# Nanobody variants against an Entotheonella DUF4258 domain-containing protein

Target, a DUF4258 domain-containing protein from Entotheonella: MQWPDWWEWELEISPHVEKRMGDRDFTEIDLRTMLENADAYRTDVVEGRWLIETQHRRNRWHVIVEPDPVESLLVVITAYPVDR

Starting nanobody, numbered sequentially along the chain: QVQLQESGGGSVQPGGSLTLSCAASGYTFSHLSLGWFRQAPGKENEGVAAIASNGVTTTYADSVKGRFTISRDNAKDTVYLRMNSLKPEDTAIYYCASAELYVFHAPDYDYWGQGTQVTVSS

In silico complex, binder last:
């Protein structure tokens, strides 16, 4: 799979995602693993963001990211499991 | 804690219009992002429209762009969904929801209303 240029940018984890790590039982390592193992991506409905399709603990997950080209950062906005 | 109550649902003919309202009560309406979601029988909940706390930044599902308009009135703690050119495919229960972050995905919305039915049929 070919990823956009911003895929390799430094990851910035938002305060919202830090809260969700506790609420949804995943760590930063899990988040980075989810991104490394991602199997699809598409534009998110919110302009400037992207939806990354992946998996964690045998469930489907979505990770929403927002590239920041000014800072060359890939900001993680949220991550959540998806019911089948 | 935020409480949300939808109103304005009903039955209309195709091509008709409705405006949904969602009254909020609770801590800090002006700091919240608000969204409208809908669920038709046998279908998954889908995002329809969202508006940021600034009242200007909006997002719409492709299926409703150009037909629906979300707006908010922070003085009245109310969010609106003006629906024009309604189609039978718009038939669903419509839910108002709030989140602390501007997002378009249901799992990140913390507070939900009970829903209001919109039916578009001849």
């Amino acid at each position: 799979m070919q990823w956009p240029d911003w895929w390799e940018w430094e990851l910035e984890i938002s305060p919202h995602v830090e809260k969700r790590m506790g609420d949804r039982d995943f760590t930063e390592i899990d988040l980075r693993t989810m991104l490394e193992n991602a199997d699809a991506y598409r534009t998110d409905v919110v302009e400037g963001r992207w939806l990354i399709e992946t998996q964690h603990r045998r469930n489907r997950w979505h990770v929403i990211v927002e590239p920041d080209p000014v800072e060359s950062l890939l900001v993680v906005i949220t991550a959540y499991p998806v019911d089948r | 804690q935020v409480q949300l109550q939808e109103s304005g649902g009903g039955s209309v003919q195709p091509g008709g219009s409705l405006t949904l309202s969602c009254a909020a009560s609770g801590y800090t309406f002006s700091h919240l992002s608000l969204g409208w979601f809908r669920q038709a029988p046998g279908k998954e909940n889908e995002g329809v429209a969202a508006i940021a706390s600034n009242g200007v930044t909006t997002t719409y599902a492709d299926s409703v762009k150009g037909r629906f308009t979300i707006s908010r009135d922070n003085a009245k703690d109310t969010v609106y969904l003006r629906m024009n050119s309604l189609k039978p495919e718009d038939t669903a229960i419509y839910y108002c929801a709030s989140a602390e972050l501007y997002v378009f995905h249901a799992p990140d919305y913390d507070y939900w209303g009970q829903g209001t039915q919109v039916t578009v049929s001849s």

All structures and binding outcomes described here were predicted by computation, and none was measured.

## CDR3 and the target's basic helix

Introduced into the binder, E100->Q/Y102->F/D108->L gave a lower predicted affinity. In the parent, here the starting design, D108 formed salt bridges with target R20 and R24 and hydrogen bonds with H16 and T78. Leucine could supply neither, making it the likeliest cause, although the mutations were not separated. The variant had no reliable pose and was dropped.

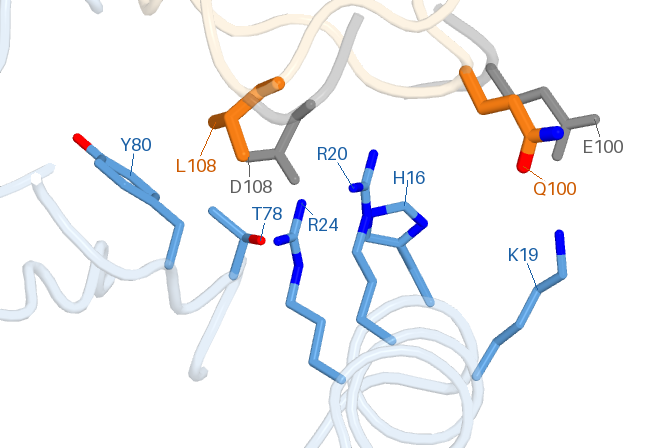
Binder D108->L and E100->Q near target H16, K19, R20, R24 and T78, with old side chains gray, new ones orange and target residues blue. These views use one predicted model apiece and draw its polar contacts as dashes; only those that persist from model to model count as bonds in the text.

The P107->Y variant was predicted to bind the target better. Tyrosine kept this CDR3 position's backbone hydrogen bond to target R24 and extended its packing from Y80 to R24 and P81. Binder D108 also settled against target H16, while binder H105 lost its hydrogen bonds to target D44 and Y80 and its contact with I64. The broader packing may have outweighed those losses, and the variant became the parent.

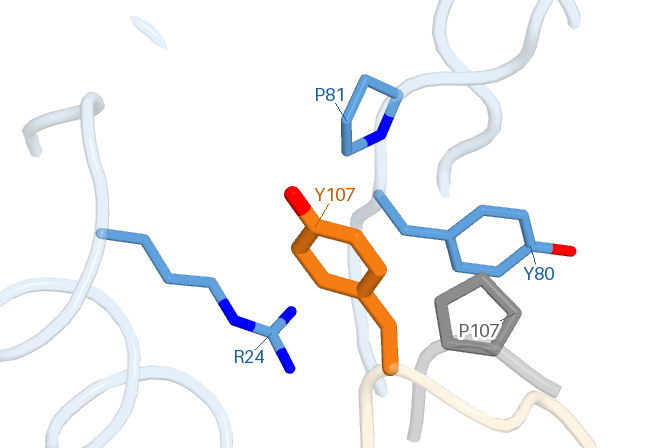
Binder P107->Y beside target R24, Y80 and P81.

Per the model, F104->L/D108->Y/D110->E probably lowered affinity by a wide margin. No dependable complex emerged. The mutations shrank the side chain resting on target V45, put a bulky ring into the polar site at target H16 and T78, and lengthened the acid paired with target R20. Any of these could have contributed.

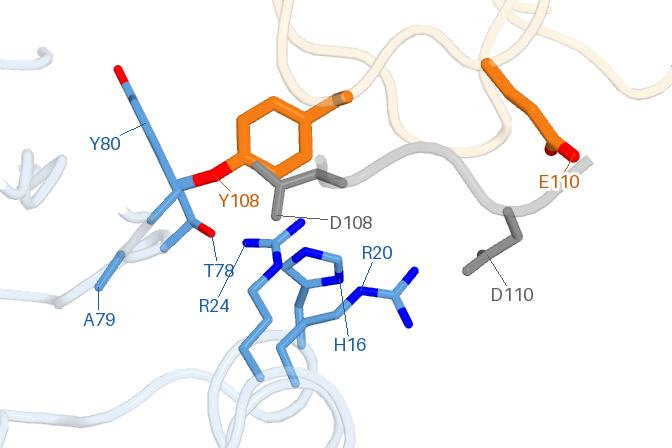
Binder D108->Y and D110->E near target H16, R20, R24 and T78.

## CDR3 along the target's valine loop and Y80

For F104->H alone, the computed verdict was much weaker binding. The parent's phenylalanine lay against V45 in a target loop, and the variant could not be placed with confidence. Histidine is also a flat ring, but a smaller and more polar one, suggesting that this contact needed a hydrophobic face.

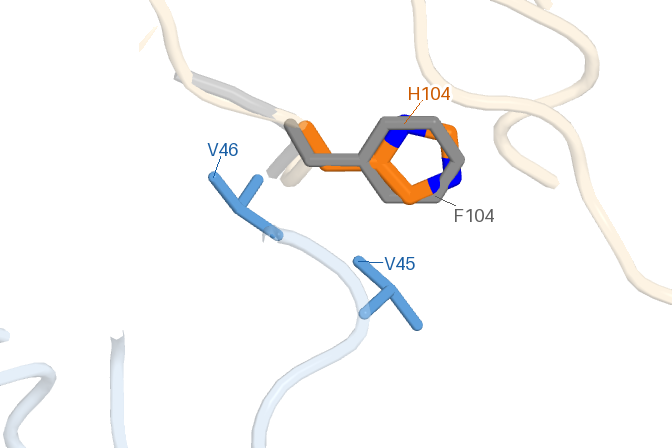
Binder F104->H beside target V45 and V46.

With Y102->V/H105->D/D110->A, the modelled complex seemed far more loosely bound, and its pose was uncertain. In the parent, Y102 covered target V46 and made a backbone hydrogen bond to R49, H105 leaned on target Y80, and D110 paired with target R20. Removing the rings and the salt bridge together plausibly weakened several parts of the interface.

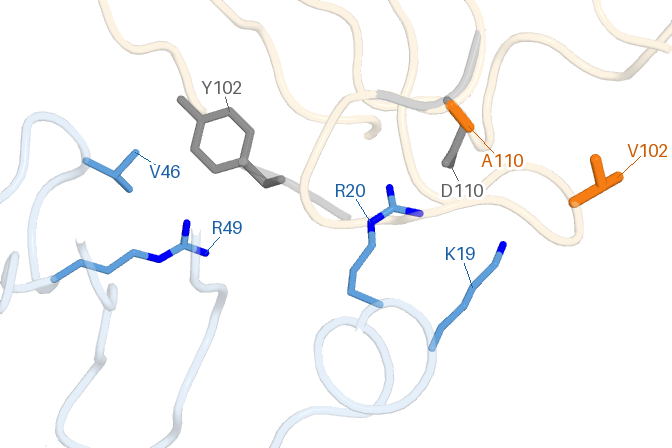
Binder Y102->V and D110->A, overlaid on the parent's pose, near target K19, R20, V46 and R49.

With L101->K/Y102->D/D108->G, the binder was expected to rank far below the parent. No convincing pose was found. Lysine put a positive charge where leucine had touched target H16, on an already basic helix. Aspartate removed the ring over target V46, and glycine deleted the carboxylate serving target H16 and T78. Their separate costs remained unknown.

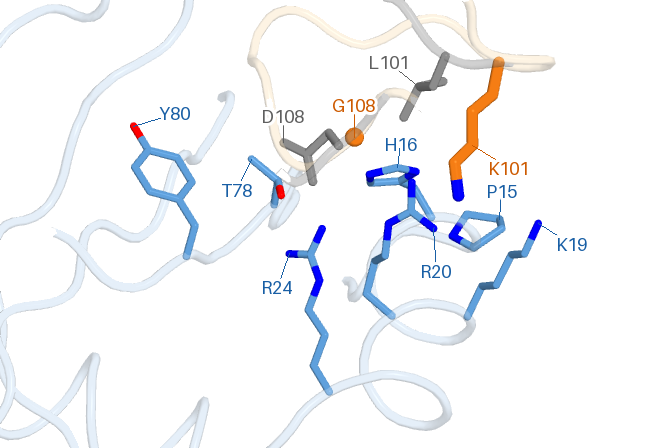
Binder D108->G and L101->K, overlaid on the parent's pose, near target H16, K19, R20, R24 and T78.

On its own, Y107->H compromised the predicted affinity and left the binding mode unresolved. Histidine could in principle keep the backbone hydrogen bond to target R24. Its polar ring may have suited the surface of target R24, Y80 and P81 less well than either tyrosine or the original proline.

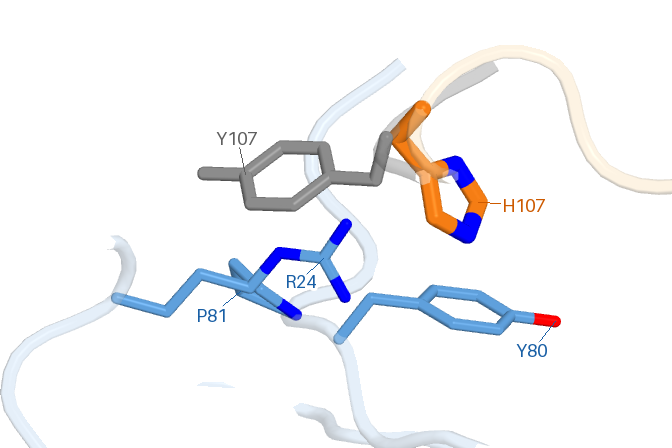
Binder Y107->H beside target R24, Y80 and P81.

## Charged contacts from CDR2 and CDR3

The T57->R/E100->D/L101->I variant bound better in the model. In CDR2, where threonine had made no consistent contact, arginine formed a salt bridge with target E66 and a hydrogen bond to the E47 backbone, despite lying near the like-charged R49. In CDR3, D100 gained a hydrogen bond to target H16 and a salt bridge with K19, while I101 preserved the packing on H16. The new polar contacts offered a reasonable explanation, though this variant could not apportion credit. All three mutations were carried forward.

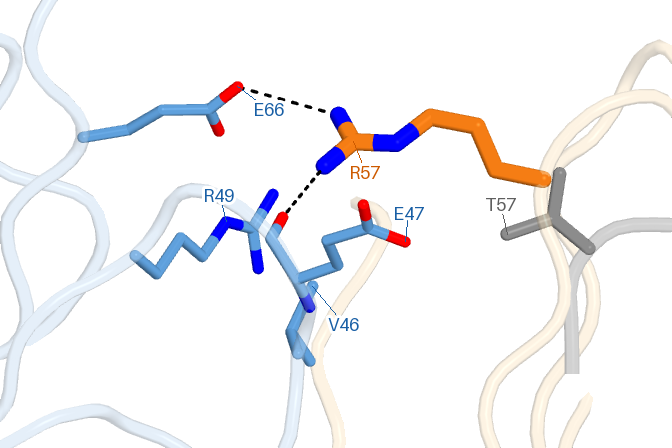
Binder T57->R near target V46, E47, R49 and E66.

According to the model, D108->N probably reduced affinity. Asparagine still hydrogen-bonded to target T78 and R24, but lost the salt bridges to R20 and R24 and the contacts with H16. Binder D110 also lost its pairing with target K19. New contacts from binder I101 and H105 did not compensate. Since the side chain barely changed in size, the negative charge appeared to be what mattered.

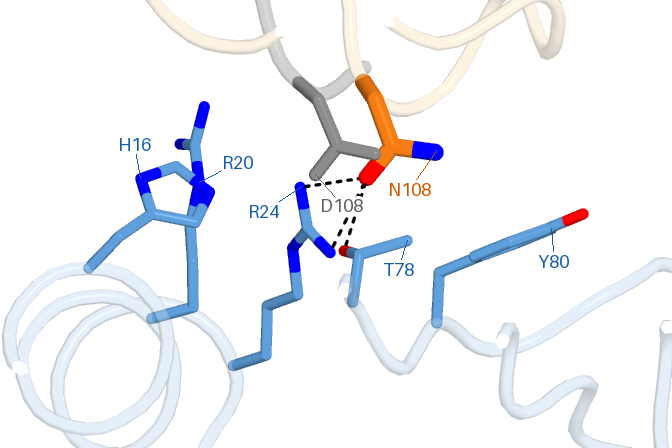
Binder D108->N among target H16, R20, R24, T78 and Y80.

For D100->W/F104->S/D110->N, the predicted result was a steep decline, with no trustworthy pose. The parent's D100 had engaged target H16 and K19, and its D110 had bridged K19 and R20. Neither replacement could balance those basic residues, and serine offered little to cover target V45.

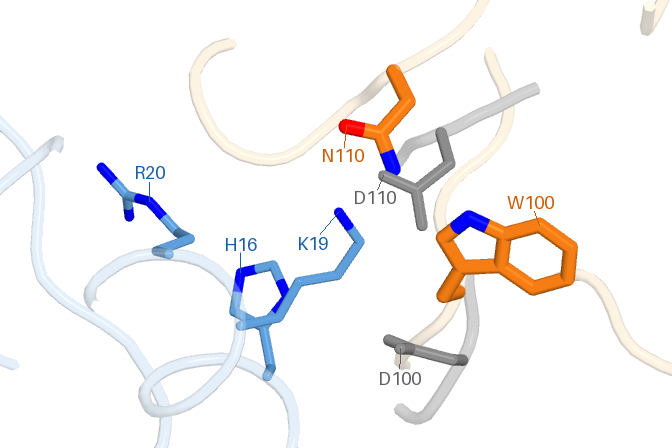
Binder D100->W and D110->N near target H16, K19 and R20.

With V103->I/F104->Y/D108->I, the computed complex looked much less stable and had no well-defined arrangement. V103 had only grazed target R49 and I77, and tyrosine retained a ring for target V45. Losing the D108 carboxylate was the most obvious liability, given the asparagine result, but the other mutations were not cleared.

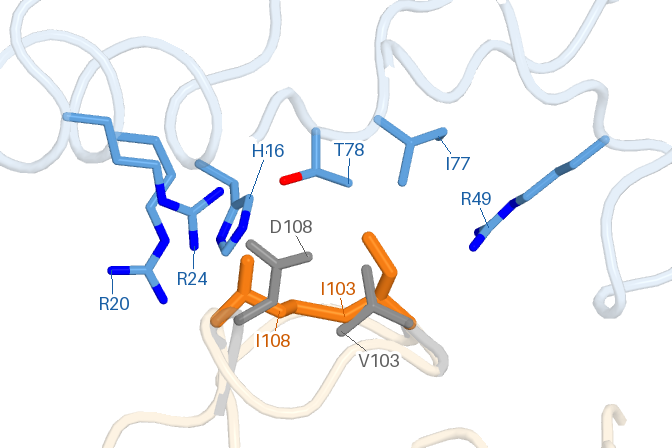
Binder D108->I and V103->I, overlaid on the parent's pose, near target H16, R20, R24, R49, I77 and T78.

## Residues at the margin of the interface

With Y109->A, the binder fell far behind the parent in predicted binding and could not be positioned reliably. This CDR3 tyrosine had only brushed target R20, so direct contacts did not explain the loss. It may have supported the loop between binder D108 and D110.

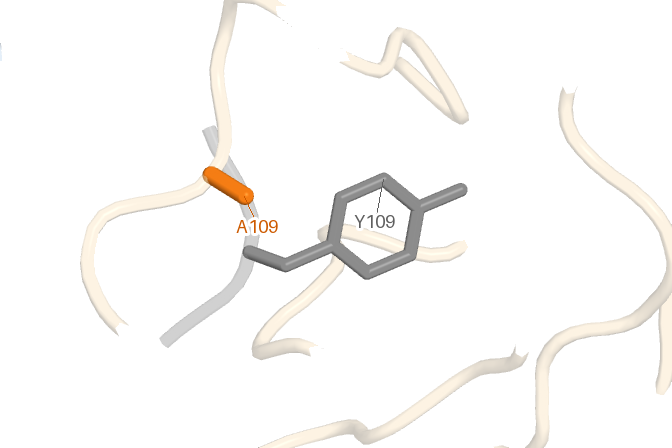
Binder Y109->A, with no target residue close enough to be drawn.

Placed in CDR1, L32->Y improved the predicted affinity. Neither leucine nor tyrosine made a lasting target contact, but binder I101 gained packing on target I77. The effect was presumably indirect, perhaps through the positioning of CDR3. This variant became the parent.

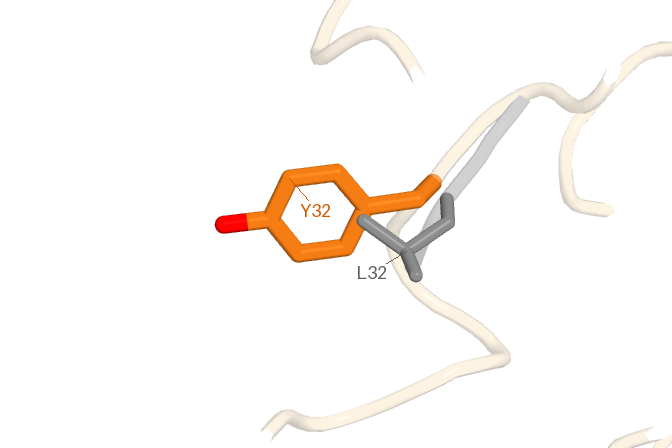
Binder L32->Y, with no target residue near enough to show.

## Side-chain size and shape across CDR3 and CDR2

The F104->G variant was modelled as a much poorer binder. Glycine scarcely reached target V45 and V46, and the contacts that binder H105 regained with target D44, I64 and Y80 did not make up the difference. Together with the histidine result, this pointed to a need for a large nonpolar side chain.

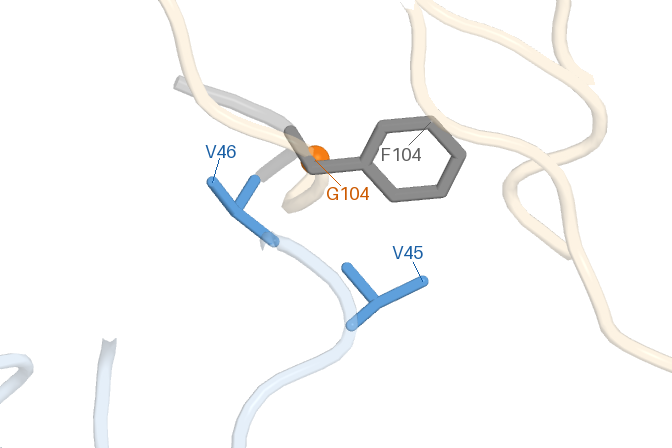
Binder F104->G beside target V45 and V46.

By the model's estimate, V103->F/F104->Q/Y107->F sharply lowered affinity. F103 packed against target H16, I77 and T78, Q104 still touched V45, and F107 lay against R24 and Y80. However, binder T59 lost contact with target V45 and V46, and binder D100 lost its hydrogen bond to target H16. The bulk at 103 may have displaced neighboring contacts, or glutamine may have been too polar for V45.

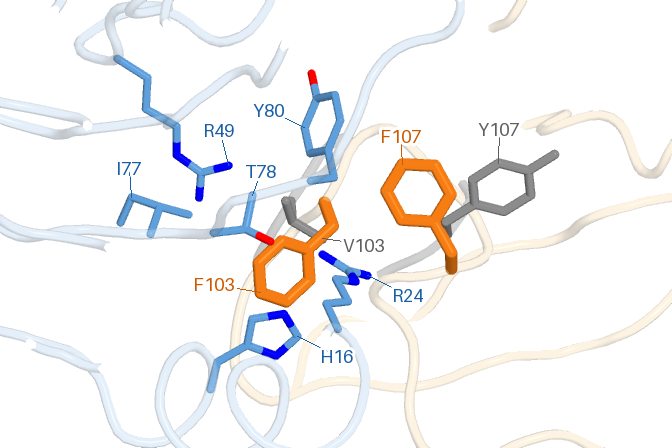
Binder V103->F and Y107->F near target H16, R24, I77, T78 and Y80.

For D100->E, a return to the starting residue, the computed verdict was far worse binding. Glutamate kept the salt bridge with target K19 but lost the hydrogen bond to H16. Binder R57, I101 and D110 also let go of target E66, I77 and K19, respectively, although binder Y107 gained packing. With charge unchanged, the extra methylene apparently spoiled the fit, which supported aspartate's part in the earlier combined gain.

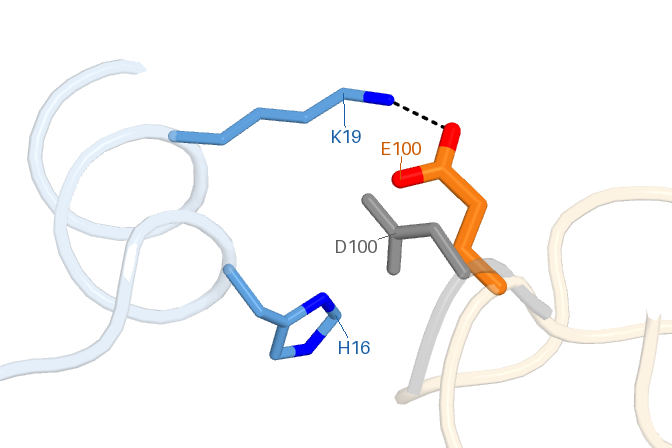
Binder D100->E beside target H16 and K19.

With H105->M, the predicted complex seemed more loosely bound. Methionine packed on target Y80 as histidine had, and binder Y107 gained contact with the same residue. The contacts therefore gave no clear explanation, though a flat ring may suit Y80 better than a flexible chain.

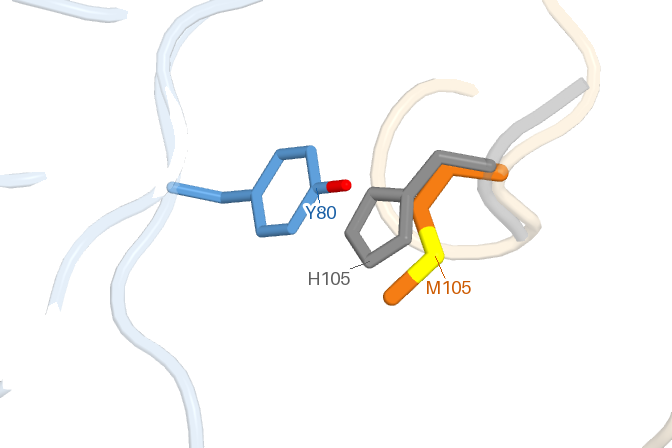
Binder H105->M beside target Y80.

With R57->Y/V103->P/Y107->F, the binder was predicted to rank far beneath the parent, and no credible pose emerged. Tyrosine could not replace arginine's salt bridge with target E66, and proline may have distorted CDR3 near target I77. The effect of removing the hydroxyl at 107 could not be separated from these changes.

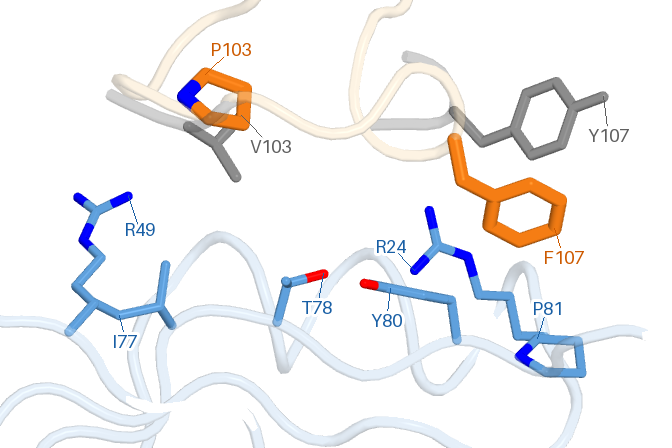
Binder Y107->F and V103->P near target R24, R49, I77, T78, Y80 and P81.

Introduced together, H31->S/A52->S/Y107->P gave a higher predicted affinity. Positions 31 in CDR1 and 52 in CDR2 made no stable target contact before or after. The restored proline kept the backbone hydrogen bond to target R24, which was the only steady contact Y107 had made in this parent. Binder D108 lost its interactions with target R20, so the contacts did not account for the gain. Altered loop conformation was one possibility, and all three mutations were kept.

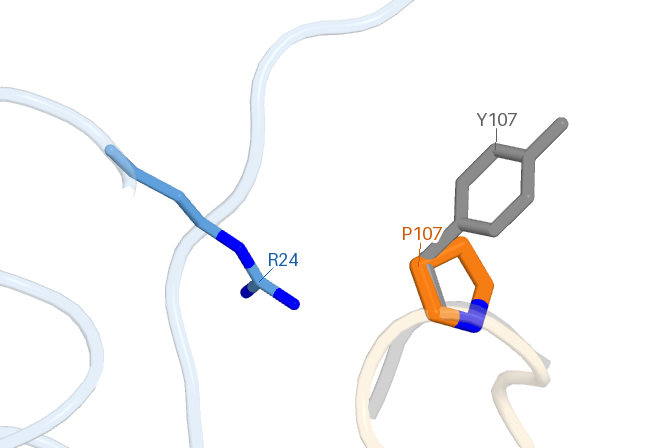
Binder Y107->P beside target R24.

## What the predictions favor at this interface

The best design carried H31->S/L32->Y/A52->S/T57->R/E100->D/L101->I relative to the start. It was predicted to bind far better than the starting nanobody, with a confidently modelled interface.

Final sequence: QVQLQESGGGSVQPGGSLTLSCAASGYTFSSYSLGWFRQAPGKENEGVAAISSNGVRTTYADSVKGRFTISRDNAKDTVYLRMNSLKPEDTAIYYCASADIYVFHAPDYDYWGQGTQVTVSS

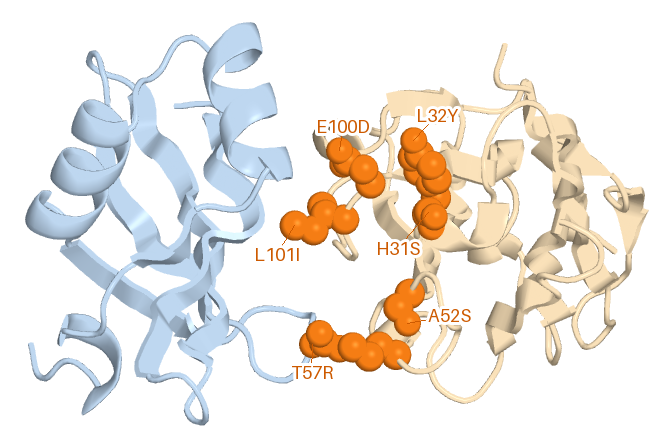
The whole final complex, with the target pale blue, the binder pale orange and side chains that differ from the start as orange spheres.

The predictions favor short acidic side chains facing the target's basic helix. Binder D100 engaged target H16 and K19, D108 engaged H16, R24 and the strand residue T78, and D110 paired with K19 and R20. Lengthening D100 or neutralizing D108 was unfavorable, while D110 was changed only in combinations. Binder R57 supplied a complementary positive charge at target E66.

They also favor hydrophobic and aromatic cover beside those charges: binder F104 on target V45, Y102 on V46, T59 on both valines, I101 and V103 on I77, and H105 on Y80. Shrinking F104, making it polar or exchanging H105 for methionine are changes to avoid. Position 107 bonded to target R24 through its backbone and accommodated proline or tyrosine, whereas histidine fared worse.

Finally, the predictions favor keeping binder Y32 and Y109. Both made little or no direct contact, yet each affected computed binding, possibly by holding CDR3 in shape.